Side-chain preferences of a minibinder against a fungal nitrilase

This site on a Leotiomyceta nitrilase poses a mixed chemical problem. A binder must satisfy the backbone hydrogen-bonding groups along a strand edge, cover the hydrophobic side chains nearby and accommodate the charges around them. All structures and outcomes here come from computer prediction, and real binding may differ.

Target sequence: MSSSSKVRVAVTQAEPVWLDLAGAVKKTCDLIQEAAQEGAQLIAFPECWIPGYPCWIWTRLVDFDLNVKYIKNSIKLNSPEMKTIQKCALENNITVSLGFSENDNDSIYIAQAMIGADGEIKTHRRR

Starting binder, 63 residues: DDDVDIFGVNPKGDPFSDEERRRFIMRQTLYTLMEIVKDSPDLSEELKEILKKLMKAIEELLN

Below, names such as V9 always denote target residues, and binder residues are given by position. The starting design, which is the first lead, pairs a short strand with the target strand from V7 to Q13 and lays two helices alongside.

The first variant changes L to M at position 54, in the second helix, where leucine contacts V9 and V11. Computed binding goes up, and this becomes the current lead. Methionine keeps V9 and reaches L42 in place of V11, so its longer, flexible chain probably fits this hydrophobic patch better.

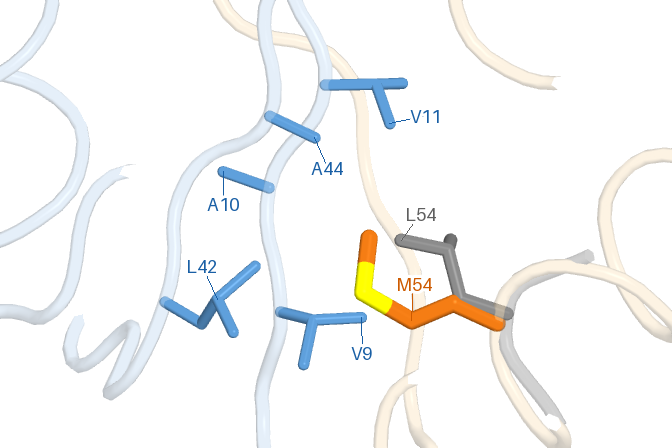
L to M at position 54 near V9, V11 and L42, with the old side chain gray, the new one orange and target residues blue. Here and below, any dashes link polar atoms that lie close in one sampled model; the discussion ignores those that don't recur across predictions.

Three strand mutations follow: V to W at position 4, D to Y at 5 and I to M at 6. Valine touches V9, isoleucine touches V9 and V11, and aspartate pairs with the target backbone and forms a salt bridge with R8. The predicted loss is large. Tyrosine retains neither the bridge nor the pairing, a plausible cause, although methionine also gives up V9.

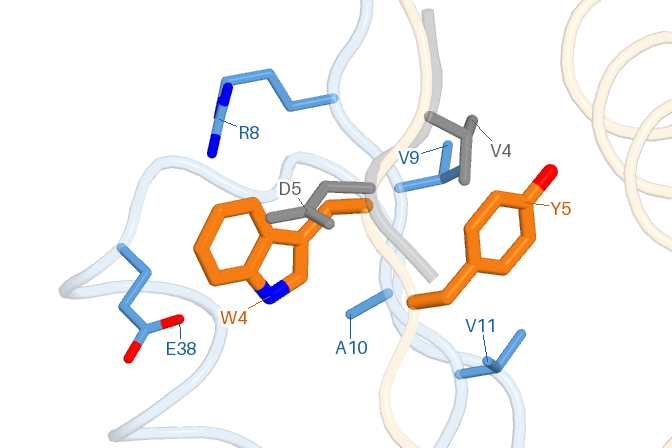
D to Y at position 5 and V to W at 4 near R8, V9 and V11, with the old binder laid onto the new pose.

The next variant combines D to F at position 2, N to E at 10 and I to L at 50. Aspartate has no steady contact, asparagine hydrogen-bonds to the A14 backbone, and isoleucine rests against V7. A predicted gain carries all three into the current lead. Phenylalanine joins leucine on V7, glutamate only grazes Q13 and L31, and the loop phenylalanine at 16 settles against Q13, A14 and E15. Added nonpolar contact may explain the gain, but no mutation is isolated.

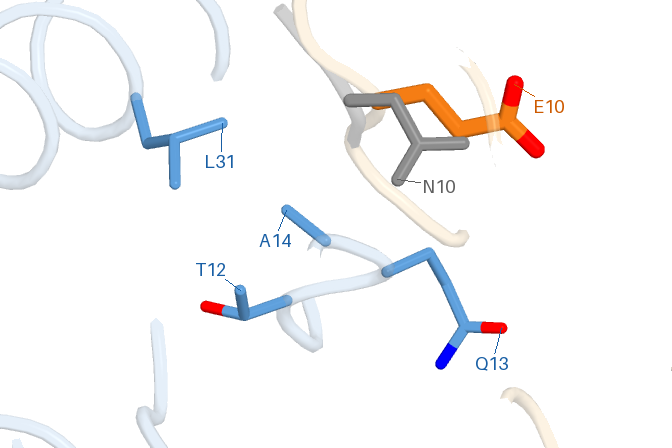
N to E at position 10 beside Q13, A14 and L31.

Another set is F to Y at position 7, V to I at 9 and M to F at 26. The first two positions pair with the target strand, their side chains reaching E38 and A40, and E34 and A35, respectively; methionine, in the first helix, only brushes Q13. Computed binding goes down sharply. Tyrosine hydrogen-bonds to E34 but leaves A40, isoleucine adds A10 and L31, and phenylalanine covers V11 and Q13. Position 16 loses its contacts, which may contribute.

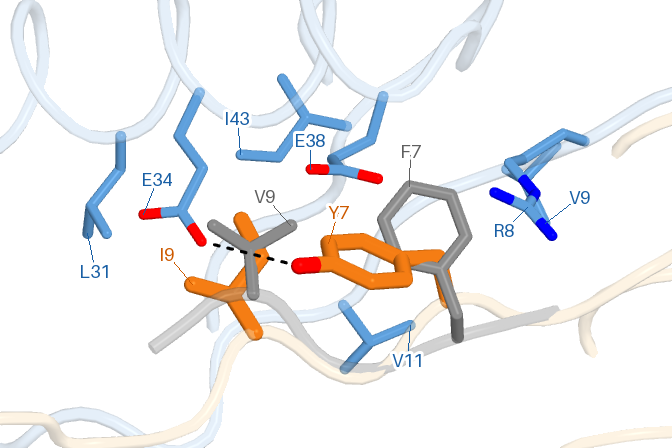
V to I at position 9 and F to Y at 7 among R8, L31, E34 and E38.

In the first helix, R to G at position 21 is tested with L to Q at 33. Arginine forms a salt bridge with E15, and leucine lies loosely near A44 and S97. The result is a large predicted loss. Glutamine hydrogen-bonds to S97, but glycine makes no steady contact. The missing bridge and glycine's weak helix preference are both likely costs.

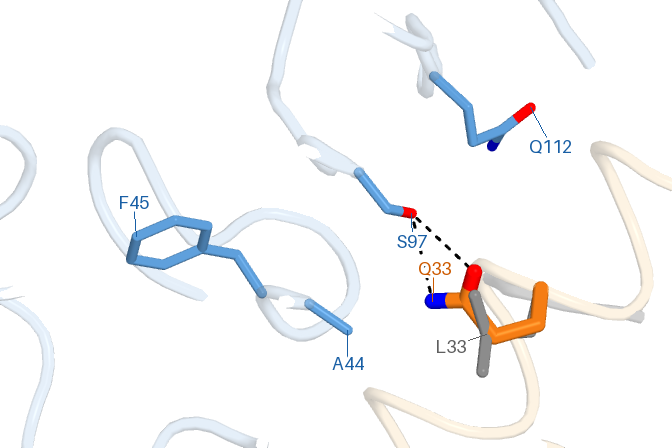
L to Q at position 33 near A44, F45 and S97.

F to Y at position 2, V to I at 9 and T to M at 32 come next. Phenylalanine touches V7, valine touches E34 and A35, and threonine meets Q112 and hydrogen-bonds to the E47 backbone. Computed binding is about level, and the lead stays. Tyrosine adds S5, isoleucine reaches L31 and I43, and methionine extends to S97, L98 and G99. Losing threonine's hydrogen bond may offset this extra packing.

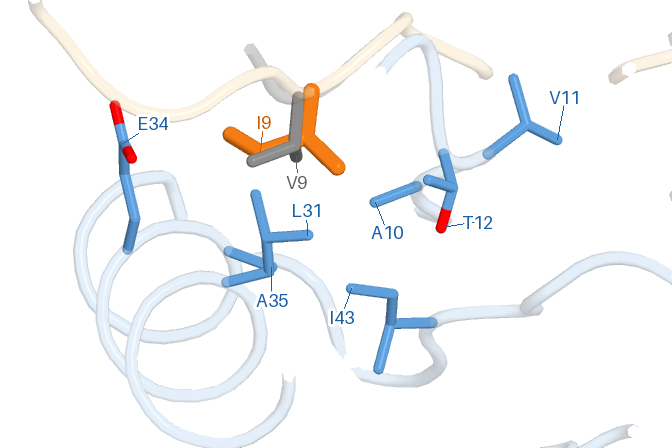
V to I at position 9 near A10, L31, E34 and I43.

F to Y at position 7 is then made alone, at a ring that contacts R8, V9, A10, E38 and A40. Predicted binding is essentially unchanged, and phenylalanine is kept. The hydroxyl bonds to E34 while the ring leaves V9 and A40, apparently an even trade in this background.

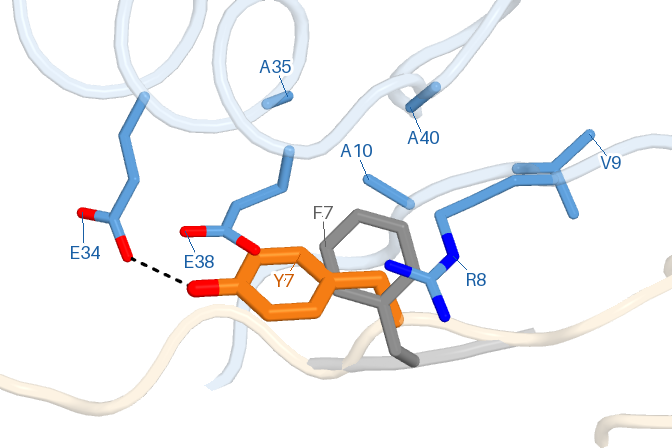
F to Y at position 7 beside R8, E34, E38 and A40.

The following variant has D to M at position 3, I to S at 6 and M to Q at 26. Aspartate pairs with the backbone of S5 and V7, isoleucine covers V9 and V11, and methionine sits at the edge of Q13. Computed binding goes down steeply, and the binder cannot be placed reliably. With no contacts to read, the loss of hydrophobic bulk at 6 is only one possible cause.

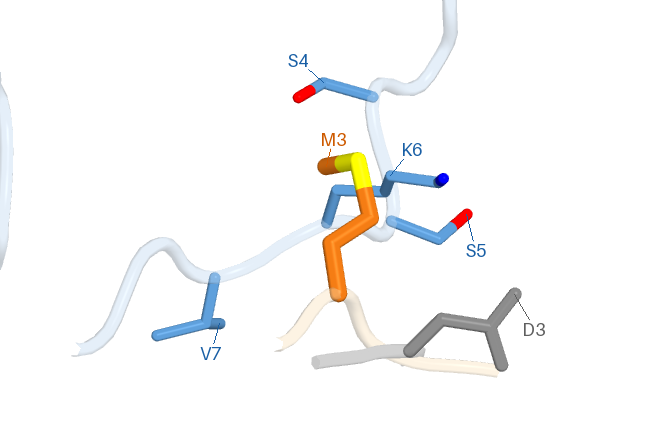
D to M at position 3 near S5, K6 and V7, with the variant laid onto the earlier design's pose.

V to I at position 9 and M to F at 26 are now paired, replacing the valine against E34 and A35 and the methionine near Q13. This gives a predicted gain and becomes the current lead. Isoleucine adds A10 and I43, and phenylalanine covers V11 and Q13, probably filling space on both faces of the target strand. The earlier three-mutation variant containing this pair differs only by tyrosine at 7, so tyrosine is costly in this background despite being neutral alone. The contacts do not clearly show why.

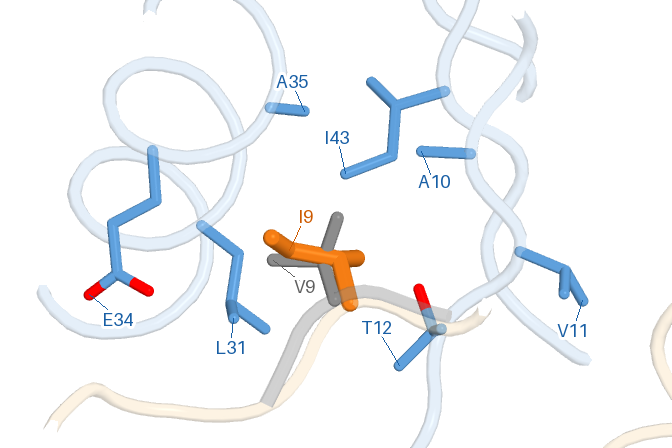
V to I at position 9 near A10, E34, A35 and I43.

I to A at position 6 and F to Y at 7 alter the side chains over V9 and V11 and beside E38 and A40. Computed binding goes down. Alanine scarcely reaches the valines, tyrosine hydrogen-bonds to E38, and position 9 loses I43. Thinner packing may matter, but tyrosine could account for the loss by itself.

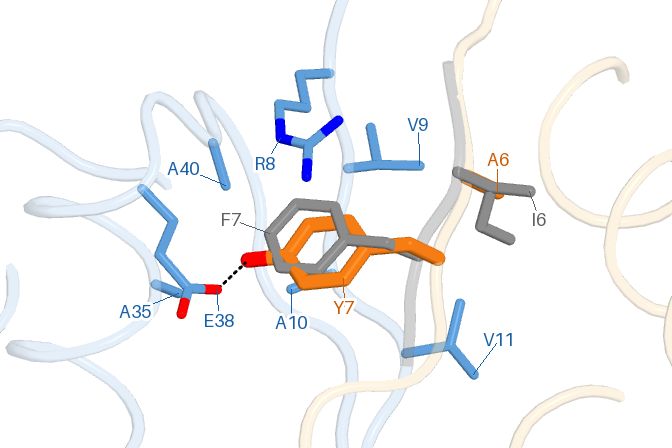
F to Y at position 7 and I to A at 6 near V9, V11, E38 and A40.

F to Y at position 7 is next joined by Q to R at 28 and T to A at 32. The ring lies by A40, glutamine touches P46, and both glutamine and threonine bond to the E47 backbone. A predicted loss follows. Arginine gains a salt bridge with E47 and contact with Y53, while alanine drops threonine's hydrogen bond. Tyrosine bonds to E34 and position 9 again loses I43, so the new bridge cannot be judged separately.

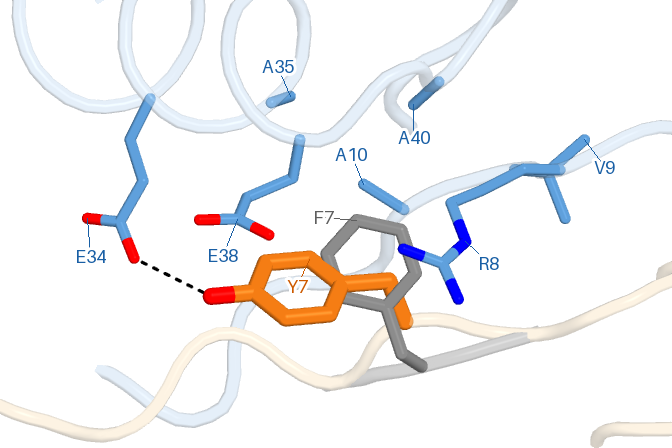
F to Y at position 7 near R8, E34 and E38.

D to S at position 1, F to Y at 7 and M to I at 54 replace an aspartate loosely near S3 to S5, the ring by A40, and a methionine now spanning V9, V11, L42 and A44. The predicted loss is large. Serine stays peripheral, tyrosine bonds to E34, and isoleucine keeps only V9 and L42. Its shorter reach may add to the cost of tyrosine.

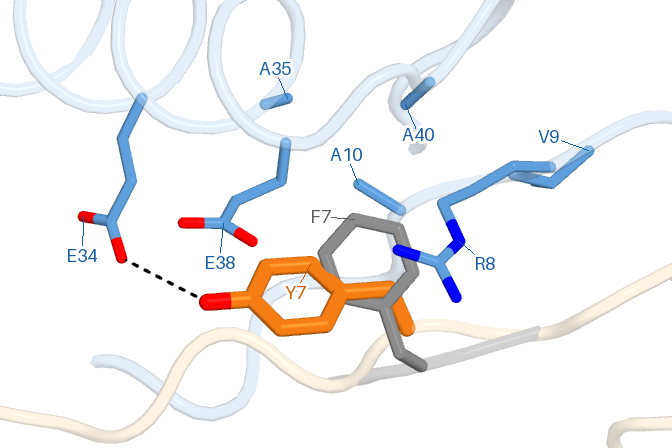
F to Y at position 7 with A10, E34, E38 and A40.

A further variant takes F to Y at position 7, P to G at 11 and T to S at 29. The ring borders E38 and A40, proline touches A14 and L31, and threonine contacts V11, A44, F45 and P46. Computed binding goes down markedly. Tyrosine bonds to E38, glycine makes little contact, and serine bonds to the T12 backbone but leaves V11 and A44. A looser loop and a missing methyl group could both contribute, alongside tyrosine.

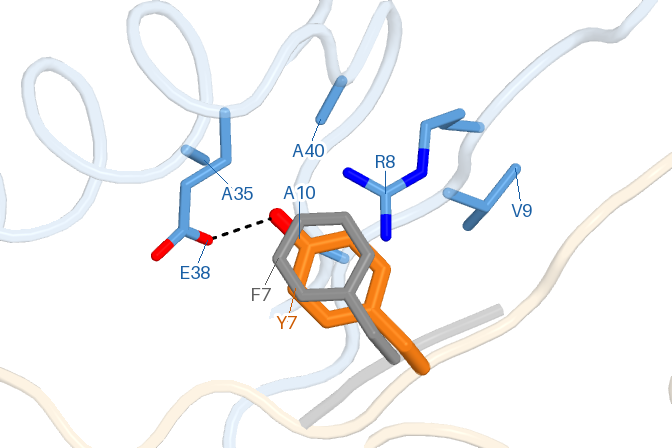
F to Y at position 7 near R8, A35 and E38.

I to A at position 6 and F to Y at 7 return with E to Q at 10. Isoleucine covers V9 and V11, the ring borders A40, and glutamate now hydrogen-bonds to Q13. The predicted loss is large, exceeding that of the first two mutations together. Alanine again makes little contact, and tyrosine bonds to E38. Glutamine fails to keep the Q13 bond, suggesting that glutamate's charged acceptor is useful here.

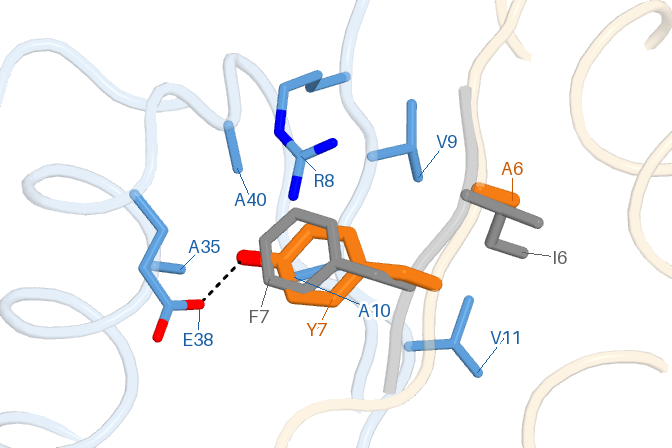
F to Y at position 7 and I to A at 6 beside V9, A10, V11 and E38.

F to Y at position 7 and T to S at 29 are also combined with L to Q at 47. The ring contacts E38 and A40, threonine lies among V11, A44, F45 and P46, and leucine rests on M114. Computed binding goes down a long way. Tyrosine bonds to E38, serine bonds to T12 but packs only against P46, and glutamine leaves M114. Polar replacements probably suit these nonpolar surfaces poorly, though tyrosine again confounds the comparison.

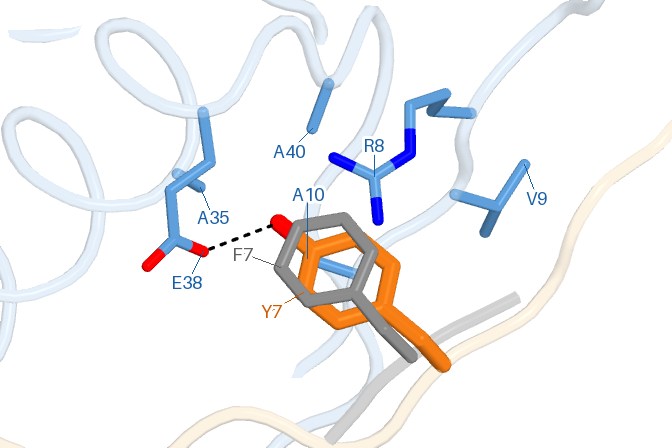
F to Y at position 7 among R8, V9, E38 and A40.

K to A at position 56 changes a second-helix residue with no steady target contact. There is no appreciable predicted change, and the lead is retained. Alanine makes no steady contact either, as expected outside the interface.

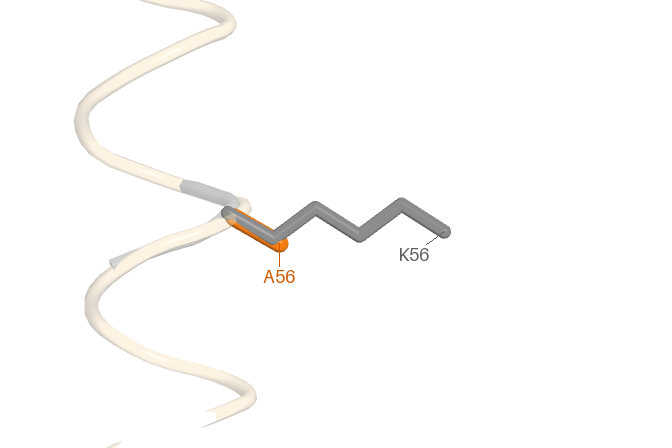
K to A at position 56, with no target residue close enough to be drawn.

L to F at position 50 enlarges a side chain that sits against V7. This single mutation brings a large predicted loss. The ring still touches V7, but position 9 loses I43 and positions 10 and 16 lose Q13. Its bulk may shift the binder enough to disturb distant contacts.

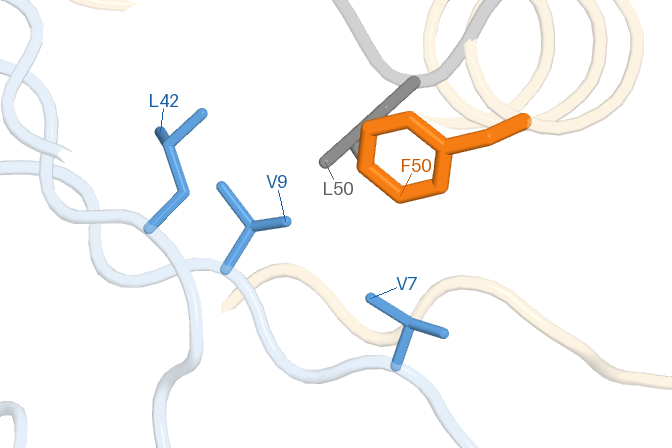
L to F at position 50 beside V7, V9 and L42.

The best design carries F at position 2, I at 9, E at 10, F at 26, L at 50 and M at 54. It shows a large predicted gain over the start, with a confidently modelled interface.

Final binder: DFDVDIFGIEPKGDPFSDEERRRFIFRQTLYTLMEIVKDSPDLSEELKELLKKMMKAIEELLN

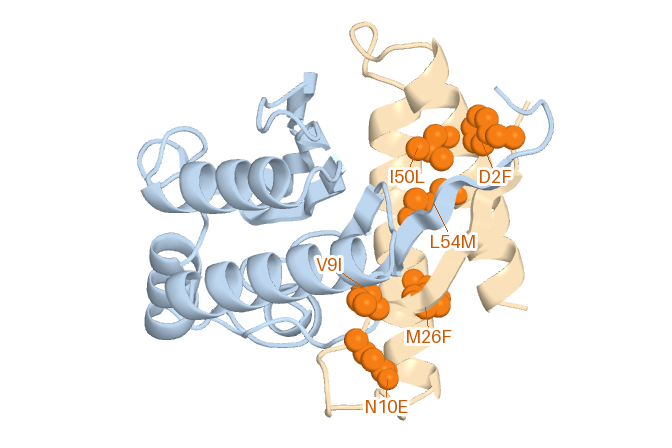
The whole final complex, with the target pale blue, the binder pale orange and side chains that differ from the start as orange spheres.

The predictions favor a binder that pairs with the target backbone from S5 to Q13 through positions 3, 5, 7 and 9 and surrounds that strand with well-fitted hydrophobic side chains. The clearest preferences are flexible methionine at 54, leucine over phenylalanine at 50, and phenylalanine over tyrosine at 7 once isoleucine at 9 and phenylalanine at 26 are present. Grouped mutations give weaker support to phenylalanine at 2, isoleucine at 6, proline at 11, threonine at 29 and 32, and leucine at 47 against M114.

Around this core, the predictions favor aspartate at 5 for R8, arginine at 21 for E15 and glutamate at 10 for Q13. They argue against removing these charges, crowding position 50, or exchanging hydrophobic packing for small or polar side chains, even when a new hydrogen bond appears.